The target is a YdhG-like domain-containing protein from unclassified Bacteroidota.

Target sequence: MLGKYNHVDEYMQHLPSWMQPVFNQVRMLLLTFPEVTEKIRYNTPFYDCNGKMMIYFTVFQKTKLVLGFCNGYLLTDDVGILLHNQKQKYIRHWEFMHGAFIQDELLVQYIQQAINVSIHLQQTKHERKTR

Starting nanobody, numbered sequentially rather than by an antibody scheme: EVQLVESGGGVVQPGGSLRLSCAASGSDFSEYDLAWYRQAPGKQRELVALIIKEDVFLSADSVKGRFTISRVNAKDTVYLQMNSLRPEDTALYYCYMLYDDGDTEDEYWGQGTLVTVSS

Folding the sequences together gives this model.
Amino acid sequence: MLGKYNHVDEYMQHLPSWMQPVFNQVRMLLLTFPEVTEKIRYNTPFYDCNGKMMIYFTVFQKTKLVLGFCNGYLLTDDVGILLHNQKQKYIRHWEFMHGAFIQDELLVQYIQQAINVSIHLQQTKHERKTR
Amino acid sequence: EVQLVESGGGVVQPGGSLRLSCAASGSDFSEYDLAWYRQAPGKQRELVALIIKEDVFLSADSVKGRFTISRVNAKDTVYLQMNSLRPEDTALYYCYMLYDDGDTEDEYWGQGTLVTVSS
């Protein structure tokens, strides 16, 4: 592994200063869920559900902190907060820009949906194997 | 055994384009994360672009908008399309594959293909 960061704290400290409190607040919400584990992959923080990739952070041109939902295509997004890069089939992004107001209750709702989707996908795969 | 063979490197002028290819053998290609790394003389190897499984794309800020990673599972091949090349892109470019299912982790590196950007 040629990554520069061994821990998510190191990653956070190298973010633009305005991103650090946003990152920390979202990270703390993610870690309140018992199903979620935090892991560095490719110098990038990932949040797995029962060992499967679910959510990750990335940064776009130091102007946006991005929360990626690996199975975002399956989430209900009535408020229209998830963005879709046309090159990606499954992933949807929640972008935070300078001055972002964190809507904790909405974020928790989307994280819970992501967990439910991940568990459902894992259960259907297991059920096919046992039938 | 898994083997990776890179090709497509060469000498190109600033502003030019190259497409790197990496052919894999001996593996179930679709189950792997795929990446391109590069190493310039006297520098550490750095991640350039990455596909995790089929759909999670990550890339270095220095190449966003200019380099595109793609995969064709039917050909067991990963590509790096490099546009608007700059002298600082000069490096040895390595193909990388990783299988990680939580219990087993296997990684493979190619030997590298040289890209030189100079006028």

All structures and effects on binding described here are computed, not measured.

## L98V+D100I

Problem: What does L98V+D100I do to the nanobody's CDR3?

Solution: Predicted binding is essentially unchanged, so the starting design remains the parent sequence. Val98 rests against target Tyr42, which Leu98 only grazed, but Ile100 cannot keep Asp100's salt bridge to target Lys39. Gain and loss may cancel.

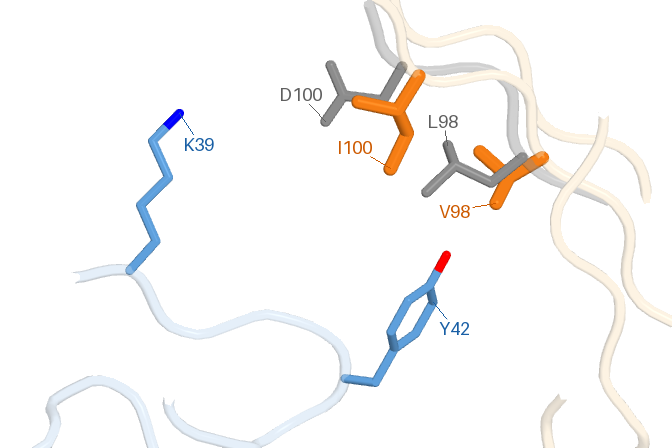
L98V+D100I near target Lys39 and Tyr42, with old side chains gray, new ones orange and target residues blue. These views use one predicted model apiece and draw its polar contacts as dashes; the text follows the consensus of the predictions, so the two can differ.

## L50D+L58S

Problem: How does CDR2 respond to L50D+L58S?

Solution: The pair is predicted to impair binding. Leu50 lay against target Tyr42, and Leu58 against target Thr44, Phe46 and Tyr56. The variant cannot be placed reliably. Small polar groups probably suit this aromatic surface poorly, though neither replacement can be blamed individually.

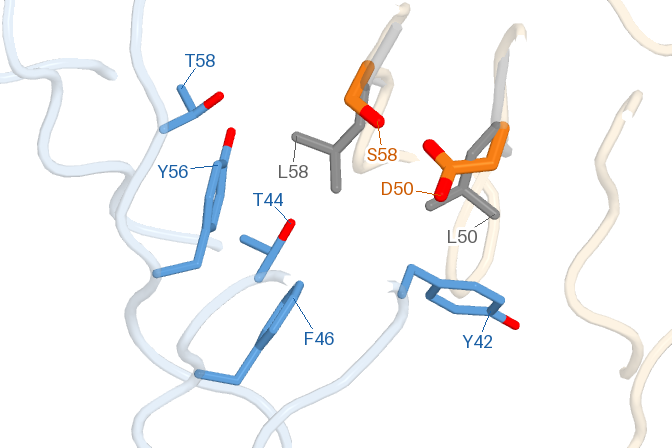
L50D+L58S laid onto the earlier pose, with target Tyr42, Thr44, Phe46, Tyr56 and Thr58.

## L98H

Problem: What follows from L98H in CDR3?

Solution: Predicted binding stays about level, and the parent sequence is kept. Leu98 only brushed target Tyr42, so there may be little to lose, but the histidine variant's pose is too uncertain to interpret.

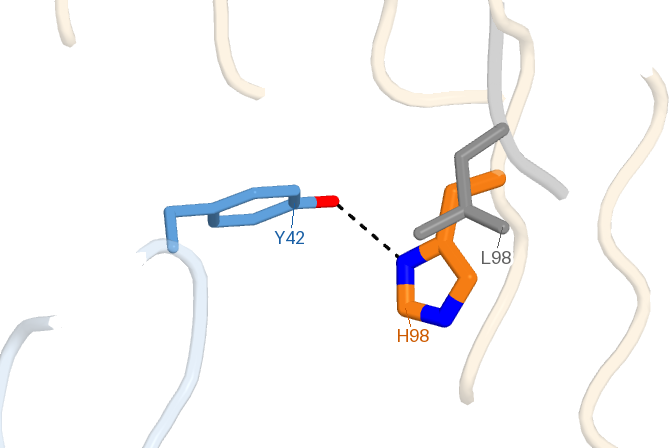
L98H beside target Tyr42.

## D33S

Problem: How does D33S in CDR1 affect binding?

Solution: It is predicted to improve binding and enters the parent sequence. Asp33 both pressed against target Tyr42 and hydrogen-bonded to it; the smaller, neutral serine keeps only the bond.

CDR2 contacts change too. Binder Glu54 gains a salt bridge to target Lys89, Val56 a backbone hydrogen bond to target Gln88, and Phe57 contact with target Phe46. Binder Ile52 leaves target Tyr42 and Phe46, and binder Lys53 leaves target Met53. The benefit may come from this resettling.

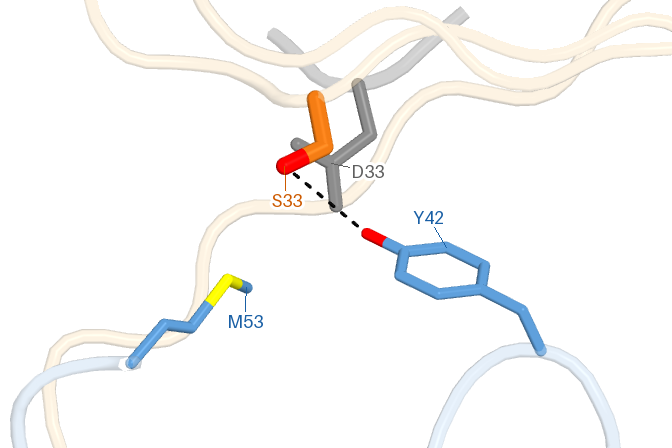
D33S with target Tyr42 and Met53.

## L50M

Problem: What happens with L50M in CDR2?

Solution: The replacement is predicted to impair binding. Leu50 sat against target Tyr42, and no dependable pose emerges with methionine. Both are hydrophobic, so leucine's compact, branched shape may be what matters.

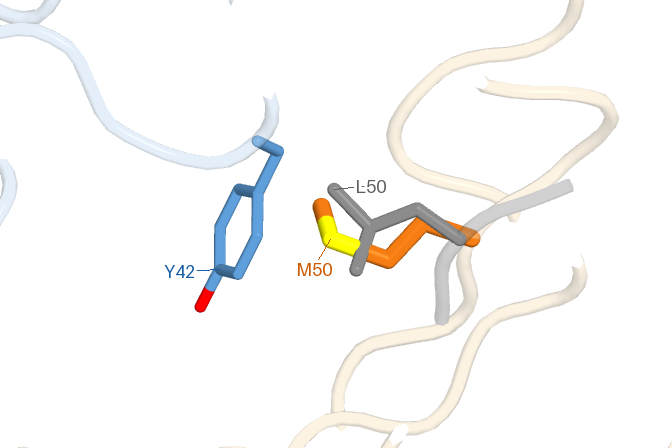
L50M beside target Tyr42.

## I52P

Problem: What is the effect of I52P in CDR2?

Solution: It is predicted to impair binding severely. Binder Ile52 made a nonpolar contact with target Met53, while the variant has no trustworthy pose. Proline restricts the backbone and removes its amide hydrogen, which could distort CDR2.

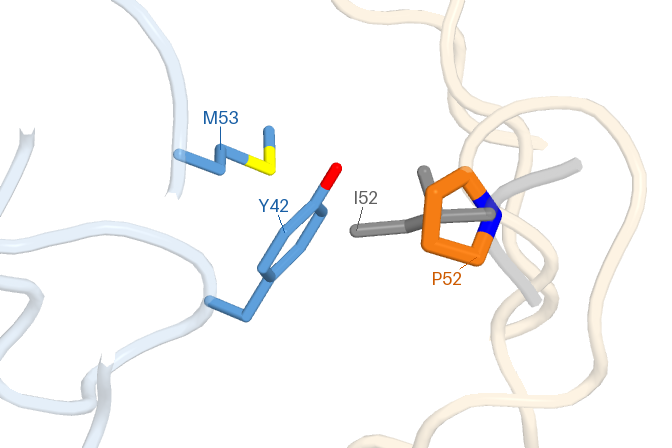
I52P with target Tyr42 and Met53.

## V56S

Problem: How does V56S, further along CDR2, fare?

Solution: This variant is predicted to impair binding. Binder Val56 hydrogen-bonded to target Gln88 through its backbone. Serine could do the same in principle, yet its pose is uncertain. Valine's branched side chain may help hold the loop in shape.

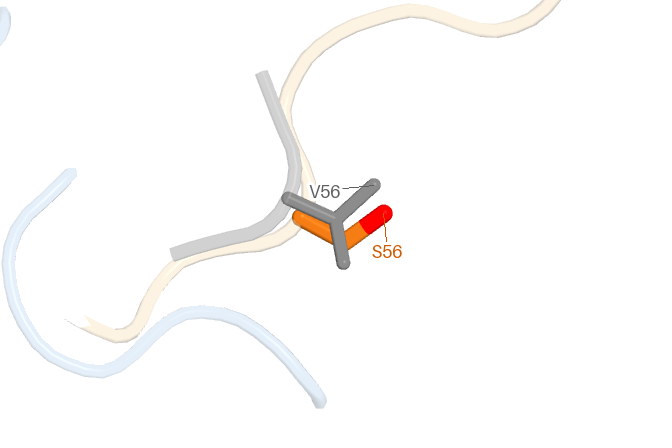
V56S, with no target residue close enough to be drawn.

## L98Y+D100E

Problem: What does L98Y+D100E in CDR3 bring?

Solution: Together they are predicted to improve binding, and both are carried forward. Tyr98 only skims target Tyr42, against which Leu98 had come to rest. Glu100 keeps the salt bridges that Asp100 by now made with target Lys39 and Arg41, although it approaches the like-charged target Asp48. Binder Asp101 gains a salt bridge to target Lys52. The added charge pairing may help, but this variant cannot separate the two replacements.

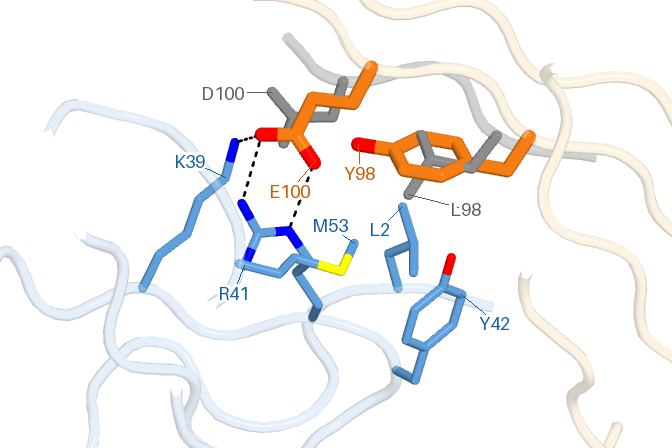
L98Y+D100E with target Leu2, Lys39, Arg41, Tyr42 and Met53.

## V56P

Problem: What does V56P do in CDR2?

Solution: Proline is predicted to impair binding. The backbone hydrogen bond to target Gln88 survives, but binder Ile52 loses contact with target Met53. As with serine, losing valine may alter the loop's shape.

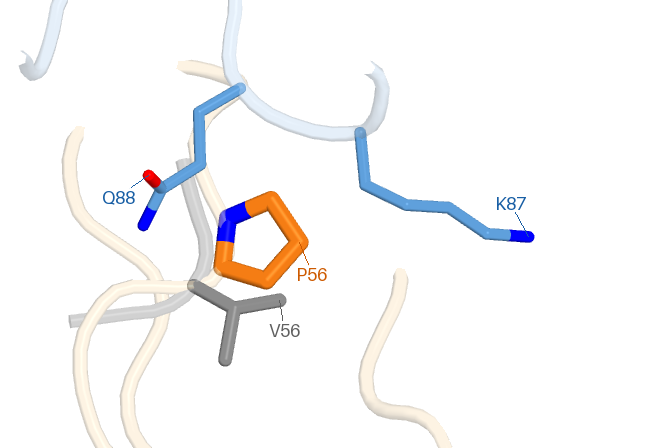
V56P with target Lys87 and Gln88.

## F57Q+D106E

Problem: What comes of F57Q+D106E, spanning CDR2 and CDR3?

Solution: The combination is predicted to impair binding sharply and gives no reliable pose. Binder Phe57 nestled among target Phe46, Tyr56, Cys70 and Ile91, with a backbone hydrogen bond to that tyrosine. Binder Asp106 had no steady contact. Exchanging the ring for polar glutamine is the likelier cause, though it is not tested alone.

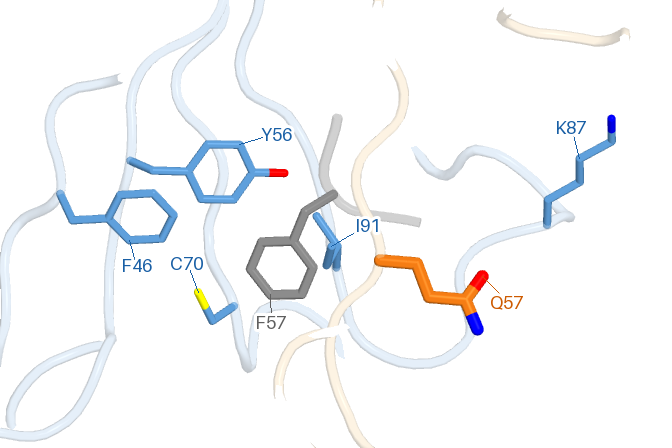
The F57Q replacement with target Phe46, Tyr56, Cys70, Lys87 and Ile91.

## S33D

Problem: How does S33D in CDR1 affect the current parent sequence?

Solution: The reversal is predicted to impair binding greatly. Ser33 now scarcely reaches target Tyr42, whereas aspartate packs and hydrogen-bonds there. Binder Ile52 regains target Tyr42 and Phe46, and binder Val56 meets target Tyr56. However, Val56 loses its bond to target Gln88, and binder Phe57 leaves target Phe46 and Tyr56. A closer hold on Tyr42 seems to cost better contacts in CDR2.

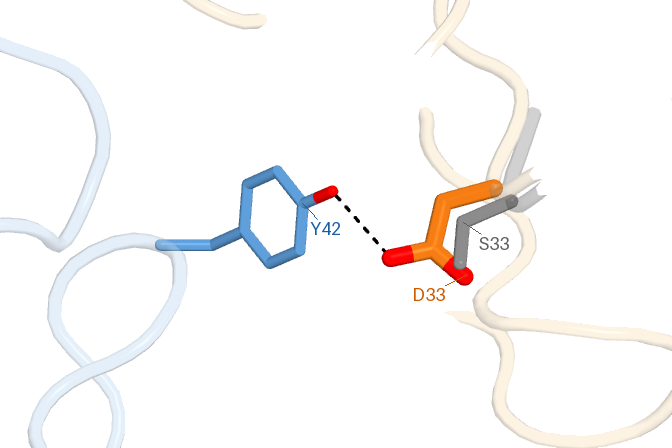
S33D beside target Tyr42.

## Y98L

Problem: What happens when Y98L restores leucine in CDR3?

Solution: It is predicted to improve binding and is retained. Both side chains make only glancing contact with target Tyr42, so contacts do not explain the gain. The result does point to D100E as the useful half of the earlier pair, perhaps because the longer glutamate reaches target Lys39 and Arg41 more comfortably.

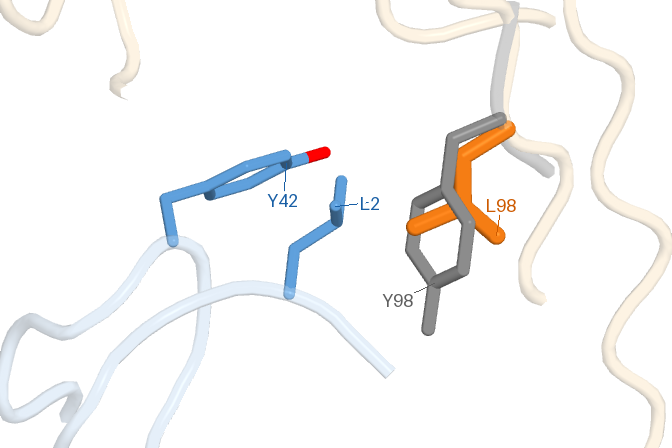
Y98L with target Leu2 and Tyr42.

## F57Y

Problem: What difference does F57Y make in CDR2?

Solution: Tyrosine is predicted to improve binding and joins the parent sequence. Its ring keeps phenylalanine's contacts with target Phe46, Tyr56, Cys70 and Ile91, consistent with a site that suits aromatics. The backbone hydrogen bond to target Tyr56 disappears and the hydroxyl shows no new partner, leaving the gain unexplained.

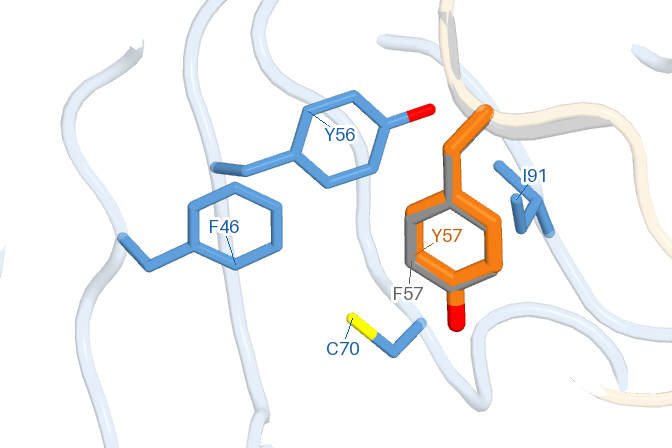
F57Y among target Phe46, Tyr56, Cys70 and Ile91.

## S33D with Tyr57

Problem: With binder Tyr57 and Leu98 in place, what does S33D do?

Solution: Again it is predicted to impair binding heavily. Ser33 had only a faint contact with target Tyr42, and the aspartate variant's pose is unresolved. Serine's value may lie in being small and uncharged.

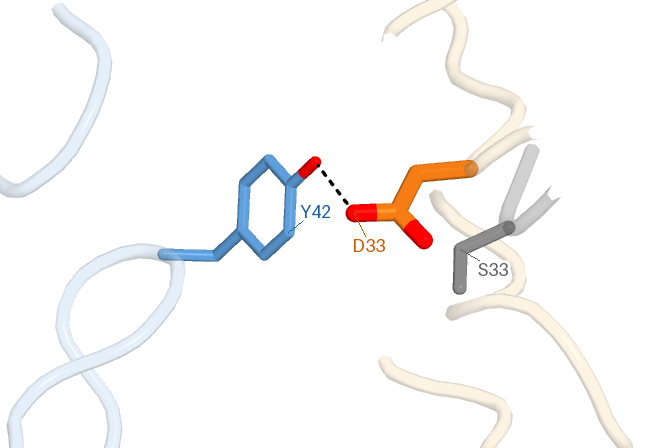
S33D next to target Tyr42.

## V56P with Tyr57

Problem: How does V56P behave beside binder Tyr57?

Solution: Here it is predicted to impair binding severely. Pro56 keeps the backbone bond to target Gln88 and adds contact with target Lys87, but the pose shifts. Binder Tyr57 leaves target Phe46 and Cys70 to pack and hydrogen-bond with target Thr58, while binder Ile52 trades target Met53 for Phe46. The new contacts apparently cannot make up for displacing the ring.

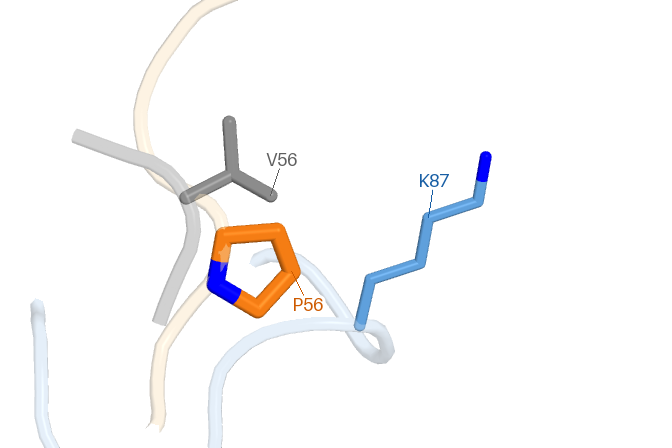
V56P beside target Lys87.

## S33D+V56P

Problem: What results from combining S33D+V56P across CDR1 and CDR2?

Solution: The pair is predicted to impair binding greatly, as each does alone. Asp33 hydrogen-bonds to target Tyr42, which serine hardly reached. Pro56 keeps valine's backbone bond and lies against target Lys87 and Gln88. Yet binder Tyr57 loses target Phe46, Cys70 and Ile91, probably the costlier change.

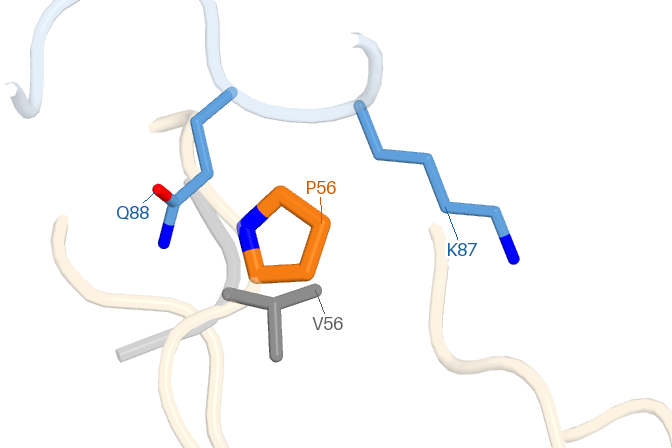
The V56P replacement with target Lys87 and Gln88.

## E54D+V56P

Problem: What does E54D+V56P do within CDR2?

Solution: This variant is predicted to impair binding markedly. The shorter Asp54 loses glutamate's salt bridge to target Lys89 and only brushes target Tyr90. Pro56 again keeps the Gln88 bond and meets target Lys87 as the pose shifts. Binder Leu47 reaches target Tyr42, binder Ile52 exchanges target Met53 for Phe46 and Ile91, and binder Tyr57 leaves target Phe46 and Cys70. V56P alone does similar damage, so the cost of E54D is unclear.

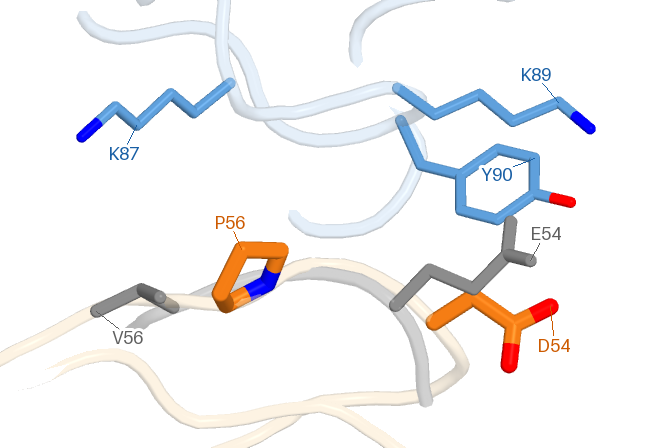
E54D+V56P with target Lys87, Lys89 and Tyr90.

## What the predictions favor

The best design is D33S+F57Y+D100E, which has a confidently modelled interface and is predicted to improve binding greatly over the start.

Its sequence: EVQLVESGGGVVQPGGSLRLSCAASGSDFSEYSLAWYRQAPGKQRELVALIIKEDVYLSADSVKGRFTISRVNAKDTVYLQMNSLRPEDTALYYCYMLYEDGDTEDEYWGQGTLVTVSS

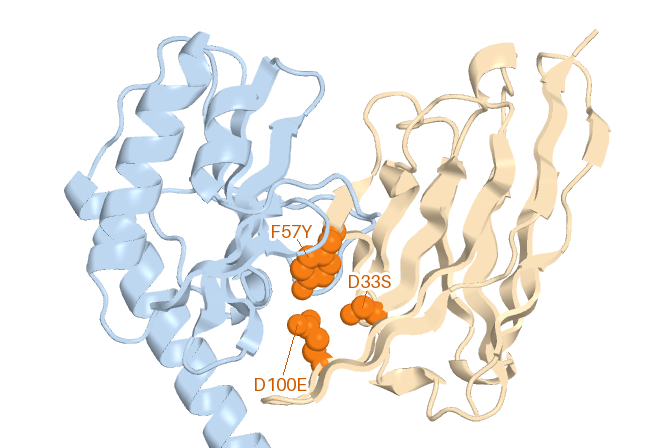
The whole final complex, with the target pale blue, the binder pale orange and side chains that differ from the start as orange spheres.

The predictions favor an interface carried largely by CDR2. An aromatic residue at binder position 57, with tyrosine ahead of phenylalanine, sits among target Phe46, Tyr56, Cys70 and Ile91. Branched hydrophobic residues surround it: binder Leu50 on target Tyr42, Ile52 on target Met53 and Leu58 on target Thr44. At the target loop from Gln88 to Ile91, binder Glu54 supplies a salt bridge, Val56 a backbone hydrogen bond, and Asp55, which is never varied, several hydrogen bonds to the target backbone.

The target's basic residues suit an acidic CDR3: binder Glu100 pairs with target Lys39 and Arg41, Asp101 with target Lys52, and Glu105 with target Lys39. Around target Tyr42, where binder Tyr96 also rests, the predictions prefer small, neutral serine at binder position 33 and leucine over tyrosine at 98.

They disfavor aspartate at binder position 33, methionine at 50, proline at 52, and serine or proline at 56. Polar replacements at 50, 57 and 58 also look unfavorable, though they are tested only in pairs. Above all, extra contacts do not appear to pay when they pull the ring at position 57 off its hydrophobic patch.